# Mutating a minibinder against an S-protein homolog

The target is an S-protein homolog from Maleae.

Target sequence: MAASSSSLIRNSAFLLVLTFLVTVTSTARYVGALHIDVKLTNDLGAGLNLTVHCKSIEDLGVHVVPYNGFYNFTMDLSFFEVPPHYCQFKWKNVTYPWFLIYDQSRDWNLCRNYCPWSIKQQRLCMRTSNSGATKEHCYTWGS

Starting binder: MVDLDAMSDEELKEFLQEWADEKVDDLRKFVEQAKGDRELNKMALAYAEKVKGEIGVAGQYVAPRDPEFGERLVRRSNRAIDELVEEIRRDMQ

Folding the sequences together gives this model.
Amino acid sequence: MAASSSSLIRNSAFLLVLTFLVTVTSTARYVGALHIDVKLTNDLGAGLNLTVHCKSIEDLGVHVVPYNGFYNFTMDLSFFEVPPHYCQFKWKNVTYPWFLIYDQSRDWNLCRNYCPWSIKQQRLCMRTSNSGATKEHCYTWGS
Amino acid sequence: MVDLDAMSDEELKEFLQEWADEKVDDLRKFVEQAKGDRELNKMALAYAEKVKGEIGVAGQYVAPRDPEFGERLVRRSNRAIDELVEEIRRDMQ
């Protein structure tokens, strides 16, 4: 006989634990062949190269992206949640603060496995197409 | 989706131990990447708190099957995380 609660009787605590673990592990169930794609498009304007430097558990290196070009990286979904990824952007002589470009808790339900970002001079935006509407999630620099 | 309720007790404990070890190892690697950068060190502190919370939830989940394992999982992982947090704070000053 279980010493704790029966199966579903501790609904608030059990649902919170199960919801959290399901969120963490639901994407980890996509074995091997599934990727999360992050695309960073330079929408700064003609003549402006965008320097992108992304890090997570590894350093993804420095990349120079011409206007209308892009840099992308992939993260393999595994049994475990992917680590957060941060990017730093630079153009002209301005370097902007590190930005949380991917966080699975924030982003999985927004962009799923394809997360397109538009990098603009005043802000960066991710476009999503959830059922019902296309939506843009924008952030200002330096918050 | 993983059906954790379908696992035997030994399967669940092995899964949670491996999962917790992976989370702490990812944090350790992130801390290494953040060395010398105050902004990234602040983000590493936030990531450490997230990992601590996730492991705490896992400990609560396994407790009905093996409360001593749940307590050990949380205690061992939190000790490792606390050491990494000390590294972060030393790197910030």
């Amino acid at each position: 006989m279980a010493a704790s609660s029966s199966s579903l009787i501790r609904n608030s605590a059990f649902l919170l634990v199960l919801t959290f673990l399901v969120t963490v592990t639901s994407t980890a169930r996509y074995v091997g062949a599934l990727h999360i794609d992050v695309k960073l498009t330079n929408d700064l304007g003609a003549g402006l190269n965008l320097t992108v430097h992304c890090k997570s558990i590894e350093d993804l290196g420095v990349h120079v992206v011409p206007y209308n070009g892009f840099y992308n990286f992939t993260m393999d979904l595994s049994f475990f949640e992917v680590p957060p990824h941060y990017c730093q952007f630079k153009w002209k002589n301005v370097t902007y603060p590190w930005f949380l470009i991917y966080d699975q808790s924030r982003d999985w339900n927004l962009c799923r496995n394809y997360c397109p970002w538009s990098i603009k001079q005043q802000r960066l935006c991710m476009r999503t197409s959830n059922s019902g509407a296309t939506k843009e999630h924008c952030y200002t620099w330096g918050s | 989706m993983v059906d954790l309720d379908a696992m035997s007790d030994e399967e669940l404990k092995e899964f949670l131990q491996e999962w917790a070890d992976e989370k702490v190892d990812d944090l350790r690697k992130f801390v290494e990447q953040a060395k010398g950068d105050r902004e990234l060190n602040k983000m590493a502190l936030a990531y450490a708190e997230k990992v601590k919370g996730e492991i705490g939830v896992a400990g609560q989940y396994v407790a009905p099957r093996d409360p001593e394992f749940g307590e050990r999982l949380v205690r061992r992982s939190n000790r490792a995380i606390d050491e990494l947090v000390e590294e972060i704070r030393r790197d910030m000053q």

All structures and changes in binding described here are computational predictions, unconfirmed by measurement.

## 1. E22V and K29V

Q: Against the starting baseline, is the E22V/K29V mutant predicted to be better, worse or tied?

A: Far worse. In the binder's first helix, E22 rests against target F80 and K29 against target I57. With both shortened to valine, no reliable binding position emerges. Lost reach or valine's poor fit in helices could be responsible.

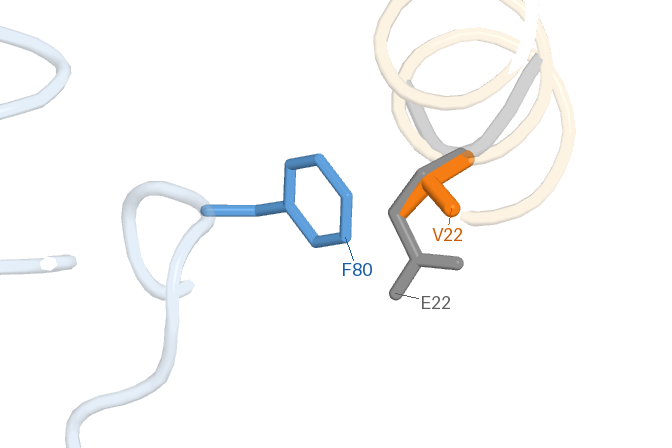
E22V beside target F80, overlaid on the earlier pose, with the old side chain gray, the new one orange and the target blue. The close-ups each come from a single predicted structure, whose polar contacts are dashed; the text counts only contacts that most of the models share.

## 2. L4I and W19F

Q: Do L4I and W19F give stronger predicted binding than the baseline?

A: Yes, and this mutant becomes the baseline. Binder loop residue 4 lets go of target L21, while F19 in helix 1 keeps tryptophan's contact with target F80. The binder shifts, and its K23 gains a hydrogen bond to the backbone of target E81. The smaller ring may permit better seating, but neither mutation is tested alone.

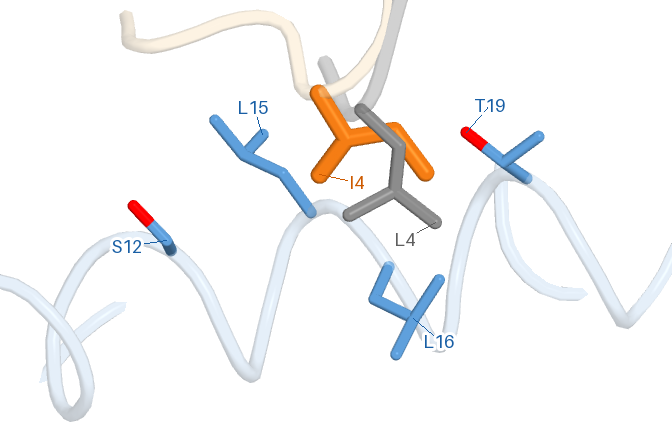
L4I with target S12, L15, L16 and T19, the old binder overlaid on the new pose.

## 3. E18Y and M43F

Q: Is the effect of E18Y with M43F on predicted affinity positive, negative or null?

A: Roughly null. Binder E18 in helix 1 has no stable partner, and tyrosine only grazes target F14. In helix 2, F43 meets target Y86 and W98 as methionine does. The pose moves, but the rings seem to add little.

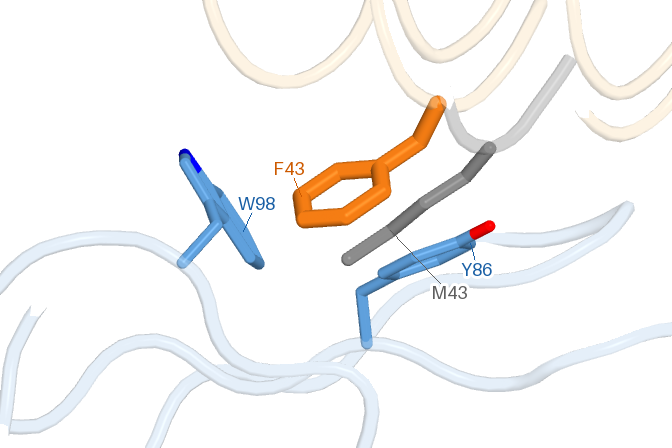
M43F with target Y86 and W98.

## 4. L40K

Q: Which label fits the prediction for L40K: better, worse or tie?

A: Worse, by a wide margin. Binder L40, early in helix 2, nestles against target Y86 and W98, whereas the lysine mutant finds no convincing placement. This aromatic patch probably disfavors a charge in place of a hydrophobic side chain.

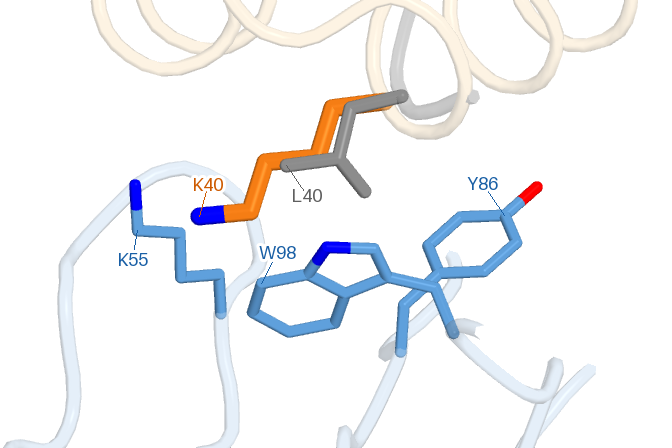
L40K overlaid on the earlier pose, with target K55, Y86 and W98.

## 5. M1L and Q33K

Q: Are M1L and Q33K expected to strengthen binding?

A: No, predicted binding weakens greatly. Binder M1, at the chain's tip, touches target A28. Binder Q33 in helix 1 makes a backbone hydrogen bond with target K55 and lies along I57, E58 and D59. The mutant cannot be placed with confidence. A new positive charge near target K55 may hurt, though M1L could contribute.

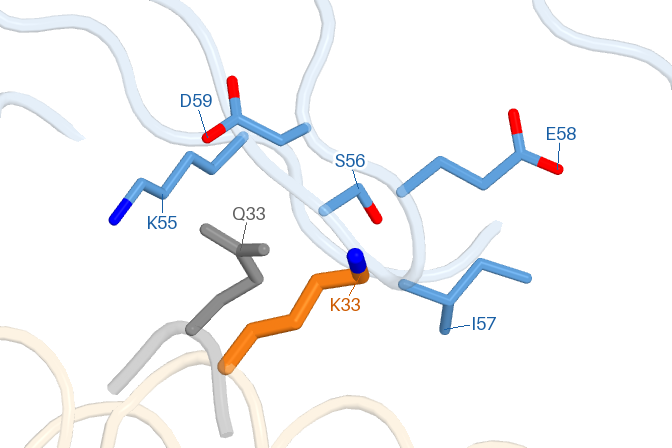
Q33K with target residues K55 through D59.

## 6. D26N

Q: Does D26N have a positive, negative or null effect on computed affinity?

A: Positive, so D26N joins the baseline. Binder D26 in helix 1 sits against target I57 and P83. Asparagine keeps I57 and hydrogen-bonds to target E81, plausibly because a neutral amide can donate a bond where aspartate would repel. As the pose adjusts, binder E22 gains a hydrogen bond to target S78, while binder K50 loses its salt bridge to E81.

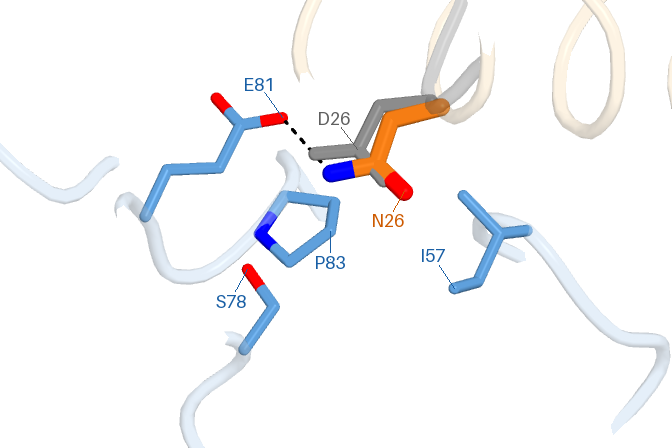
D26N with target I57, S78, E81 and P83, the old binder overlaid on the new pose.

## 7. D37K

Q: Is D37K predicted to come out better, worse or tied?

A: Much worse. Binder D37, in the loop between helices 1 and 2, touches and hydrogen-bonds to target W98. Lysine holds no lasting contact, and the binder moves. The site appears to need a short hydrogen-bond acceptor.

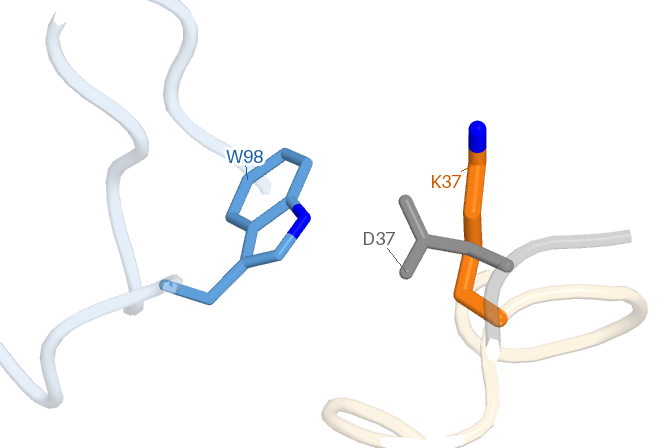
D37K with target W98.

## 8. M1H and Q33V

Q: Do M1H and Q33V tighten modelled binding?

A: No, it about matches the baseline. Binder residue 1 moves from target T23 to R29. Binder V33 touches target K55 and E58 but lacks glutamine's hydrogen bonds to K55 and D59. In the shifted pose, binder K50 bonds to target S105, perhaps compensating. Glutamine therefore seems dispensable, at least in this pairing.

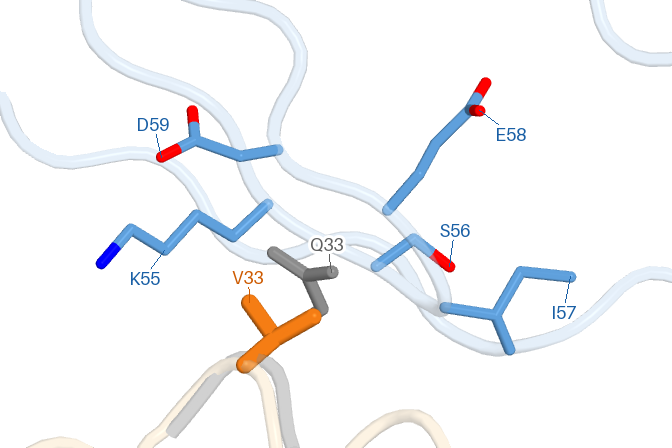
Q33V with target residues K55 through D59.

## 9. E22R and F30I

Q: Is the predicted effect of E22R with F30I on affinity positive, negative or null?

A: Positive, and both helix 1 mutations enter the baseline. Binder R22 keeps the hydrogen bond to target S78 and contact with F79, but gives up glutamate's backbone bonds to F79 and F80. Binder residue 30 trades target S56 and Y86 for I57 and P84, nonpolar partners suited to isoleucine. The binder resettles, bringing its M43 against target F99 and its E54 away from the like-charged target E81. Either mutation could drive the gain.

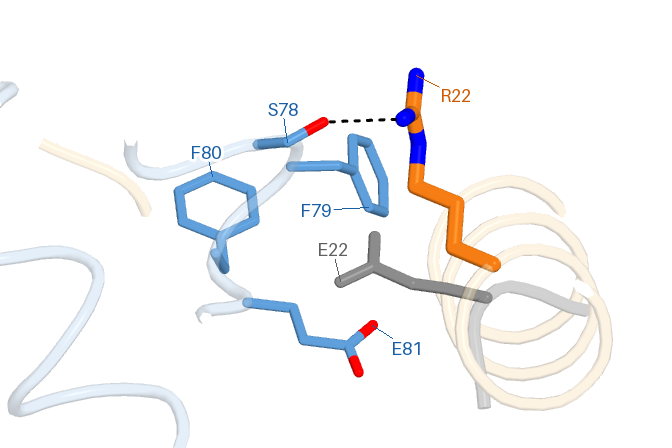
E22R with target S78, F79, F80 and E81.

## 10. V57L and Y61F

Q: How does the prediction class V57L with Y61F: better, worse or tie?

A: A near tie. In helix 2, binder V57 contacts target L16, V17 and F20, while leucine only brushes V17. Binder F61 settles against target L21, which tyrosine scarcely reaches. The hydrophobic loss and gain may cancel.

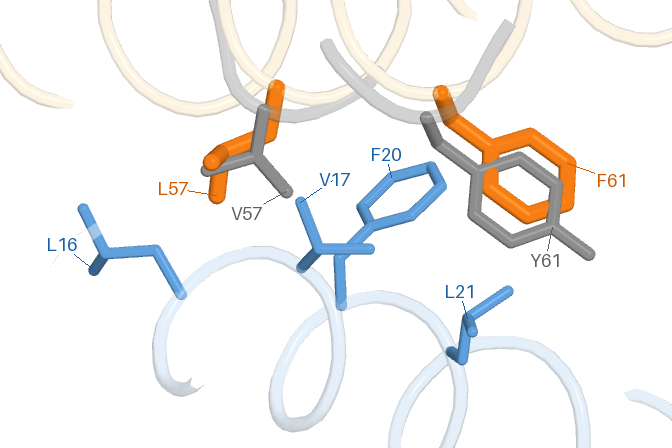
V57L and Y61F with target L16, V17, F20 and L21.

## 11. E18D and L40S

Q: Should E18D and L40S strengthen binding, according to the prediction?

A: No, it weakens sharply. Binder E18 now leans on target F79, and binder L40 on Y86 and W98. Shortening both leaves no dependable pose. Given L40K, losing leucine's hydrophobic bulk is the likelier cause, although E18D is not cleared.

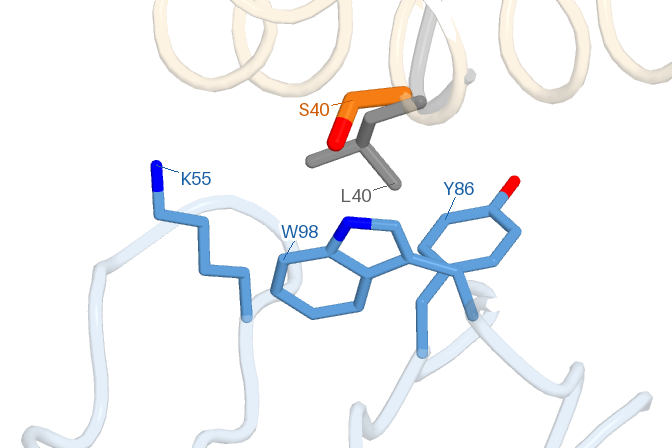
L40S overlaid on the earlier pose, with target K55, Y86 and W98.

## 12. F15Y

Q: Is F15Y positive, negative or null for expected affinity?

A: About null. Binder F15 in helix 1 touches target V24, F79 and F80. Tyrosine, with its added hydroxyl, retains only F80, and binder M1 leaves target R29. These contacts seem to matter little.

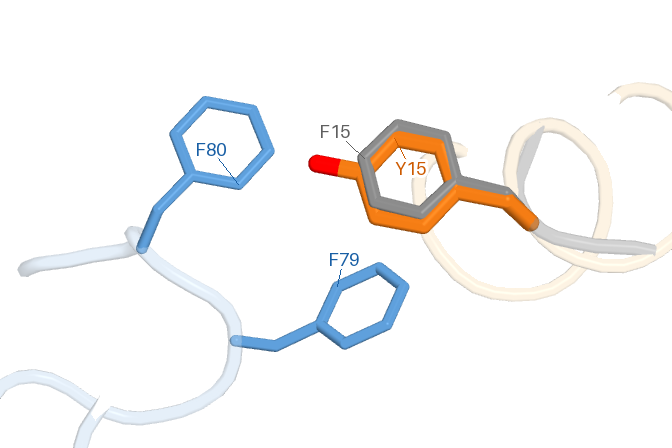
F15Y with target F79 and F80, the old binder overlaid on the new pose.

## 13. K29V

Q: Taken alone, is K29V predicted to be better, worse or tied?

A: Far worse. Binder residue 29 still meets target I57, but binder I30 loses I57 and binder Q33 loses target D59. Binder E18 swaps target F79 for F80. Branched valine may unsettle this stretch of helix 1, and K29V could by itself account for the first mutant's decline.

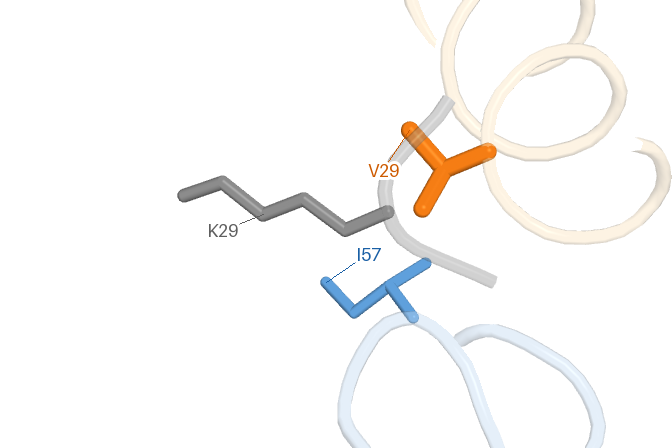
K29V with target I57.

## 14. V2F and I30R

Q: Do V2F and I30R bring stronger computed binding?

A: No, it is much weaker. Binder loop residue V2 touches target F80, and binder I30 sits against I57 and P84. The mutant has no trustworthy bound arrangement. Arginine may bury a charge against nonpolar residues, or phenylalanine may crowd F80.

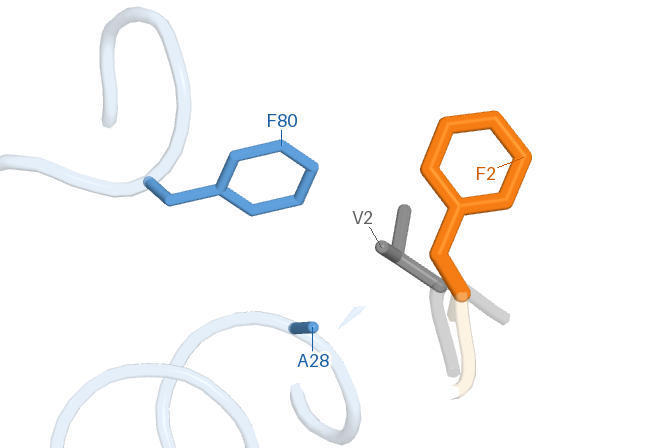
V2F overlaid on the earlier pose, with target A28 and F80.

## 15. L40P

Q: Is the modelled effect of L40P on affinity positive, negative or null?

A: Strongly negative. Proline still contacts target Y86 and W98, but binder D37 exchanges its hydrogen bond to W98 for a salt bridge with target K55, and binder V57 loses target L16. Proline may distort the start of helix 2. With lysine and serine, it suggests that this site needs a sizable, helix-friendly hydrophobe.

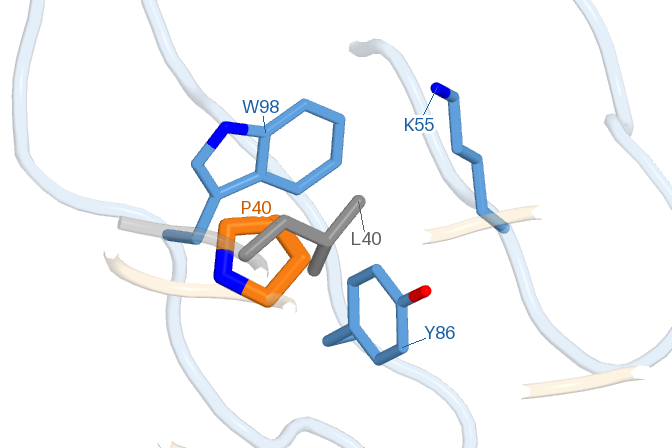
L40P with target K55, Y86 and W98.

## 16. E39D

Q: Which prediction goes with E39D: better, worse or tie?

A: Essentially a tie. Binder E39 in helix 2 lies against target P97 and W98 and hydrogen-bonds to the W98 backbone. The shorter aspartate merely skims W98, so that bond appears to contribute little.

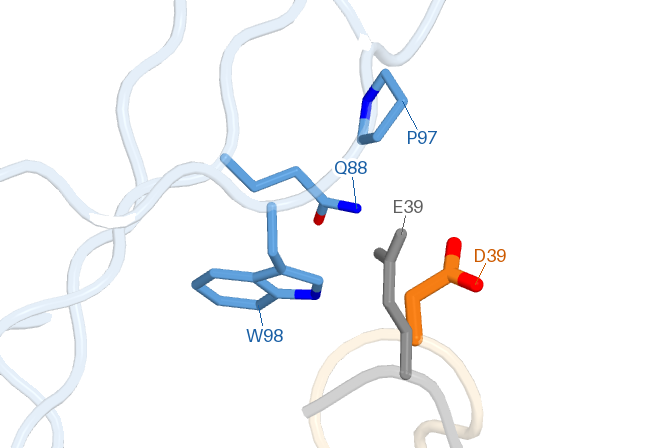
E39D with target Q88, P97 and W98.

## 17. F15S

Q: Is F15S predicted to bind more strongly than the baseline?

A: No, about equally. Binder residue 15 gives up target F79 and F80 and only faintly touches F20, L21 and V24. The pose shifts, and binder R22 loses its bond to target S78, while binder I4, M7 and L12 pick up target L18, T25 and L21, respectively. These may offset the missing ring.

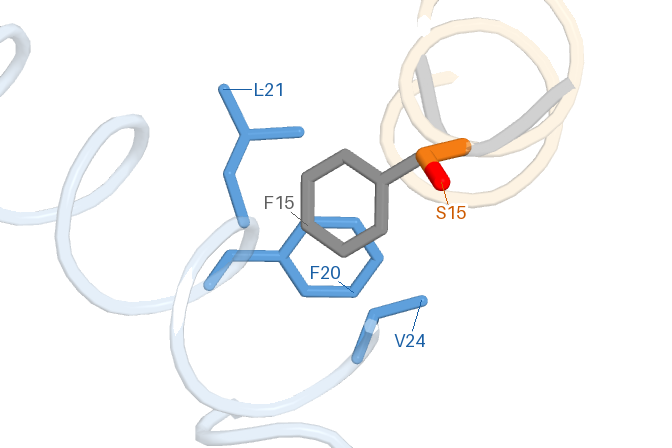
F15S with target F20, L21 and V24, the old binder overlaid on the new pose.

## What the target favors

The best design is mutant 9, which carries L4I, W19F, E22R, D26N and F30I. Its interface is modelled with confidence, and it is predicted to bind far better than the starting design.

Final binder: MVDIDAMSDEELKEFLQEFADRKVDNLRKIVEQAKGDRELNKMALAYAEKVKGEIGVAGQYVAPRDPEFGERLVRRSNRAIDELVEEIRRDMQ

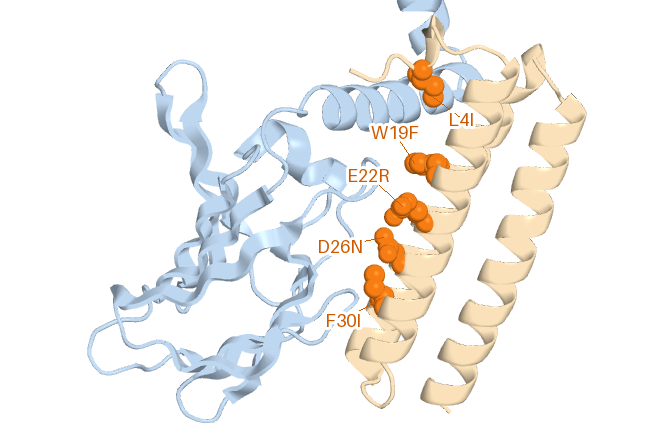
The final complex, with the target pale blue, the binder pale orange and side chains that differ from the start as orange spheres.

At target Y86 and W98, the predictions favor leucine at binder position 40, a short hydrogen-bond acceptor such as aspartate at 37, and a large hydrophobe at 43. Around target I57, E81 and P84, they favor neutral asparagine at binder position 26, lysine at 29 and nonpolar isoleucine at 30. I30 arrives together with R22, and F19 with I4, so those residues are supported only as pairs. Binder positions 15 and 39 tolerate the changes tried.

The predictions argue against lysine or proline at binder position 40, lysine at 37 and valine at 29. Serine at 40, lysine at 33 and arginine at 30 are also suspect, though each appears only alongside another mutation.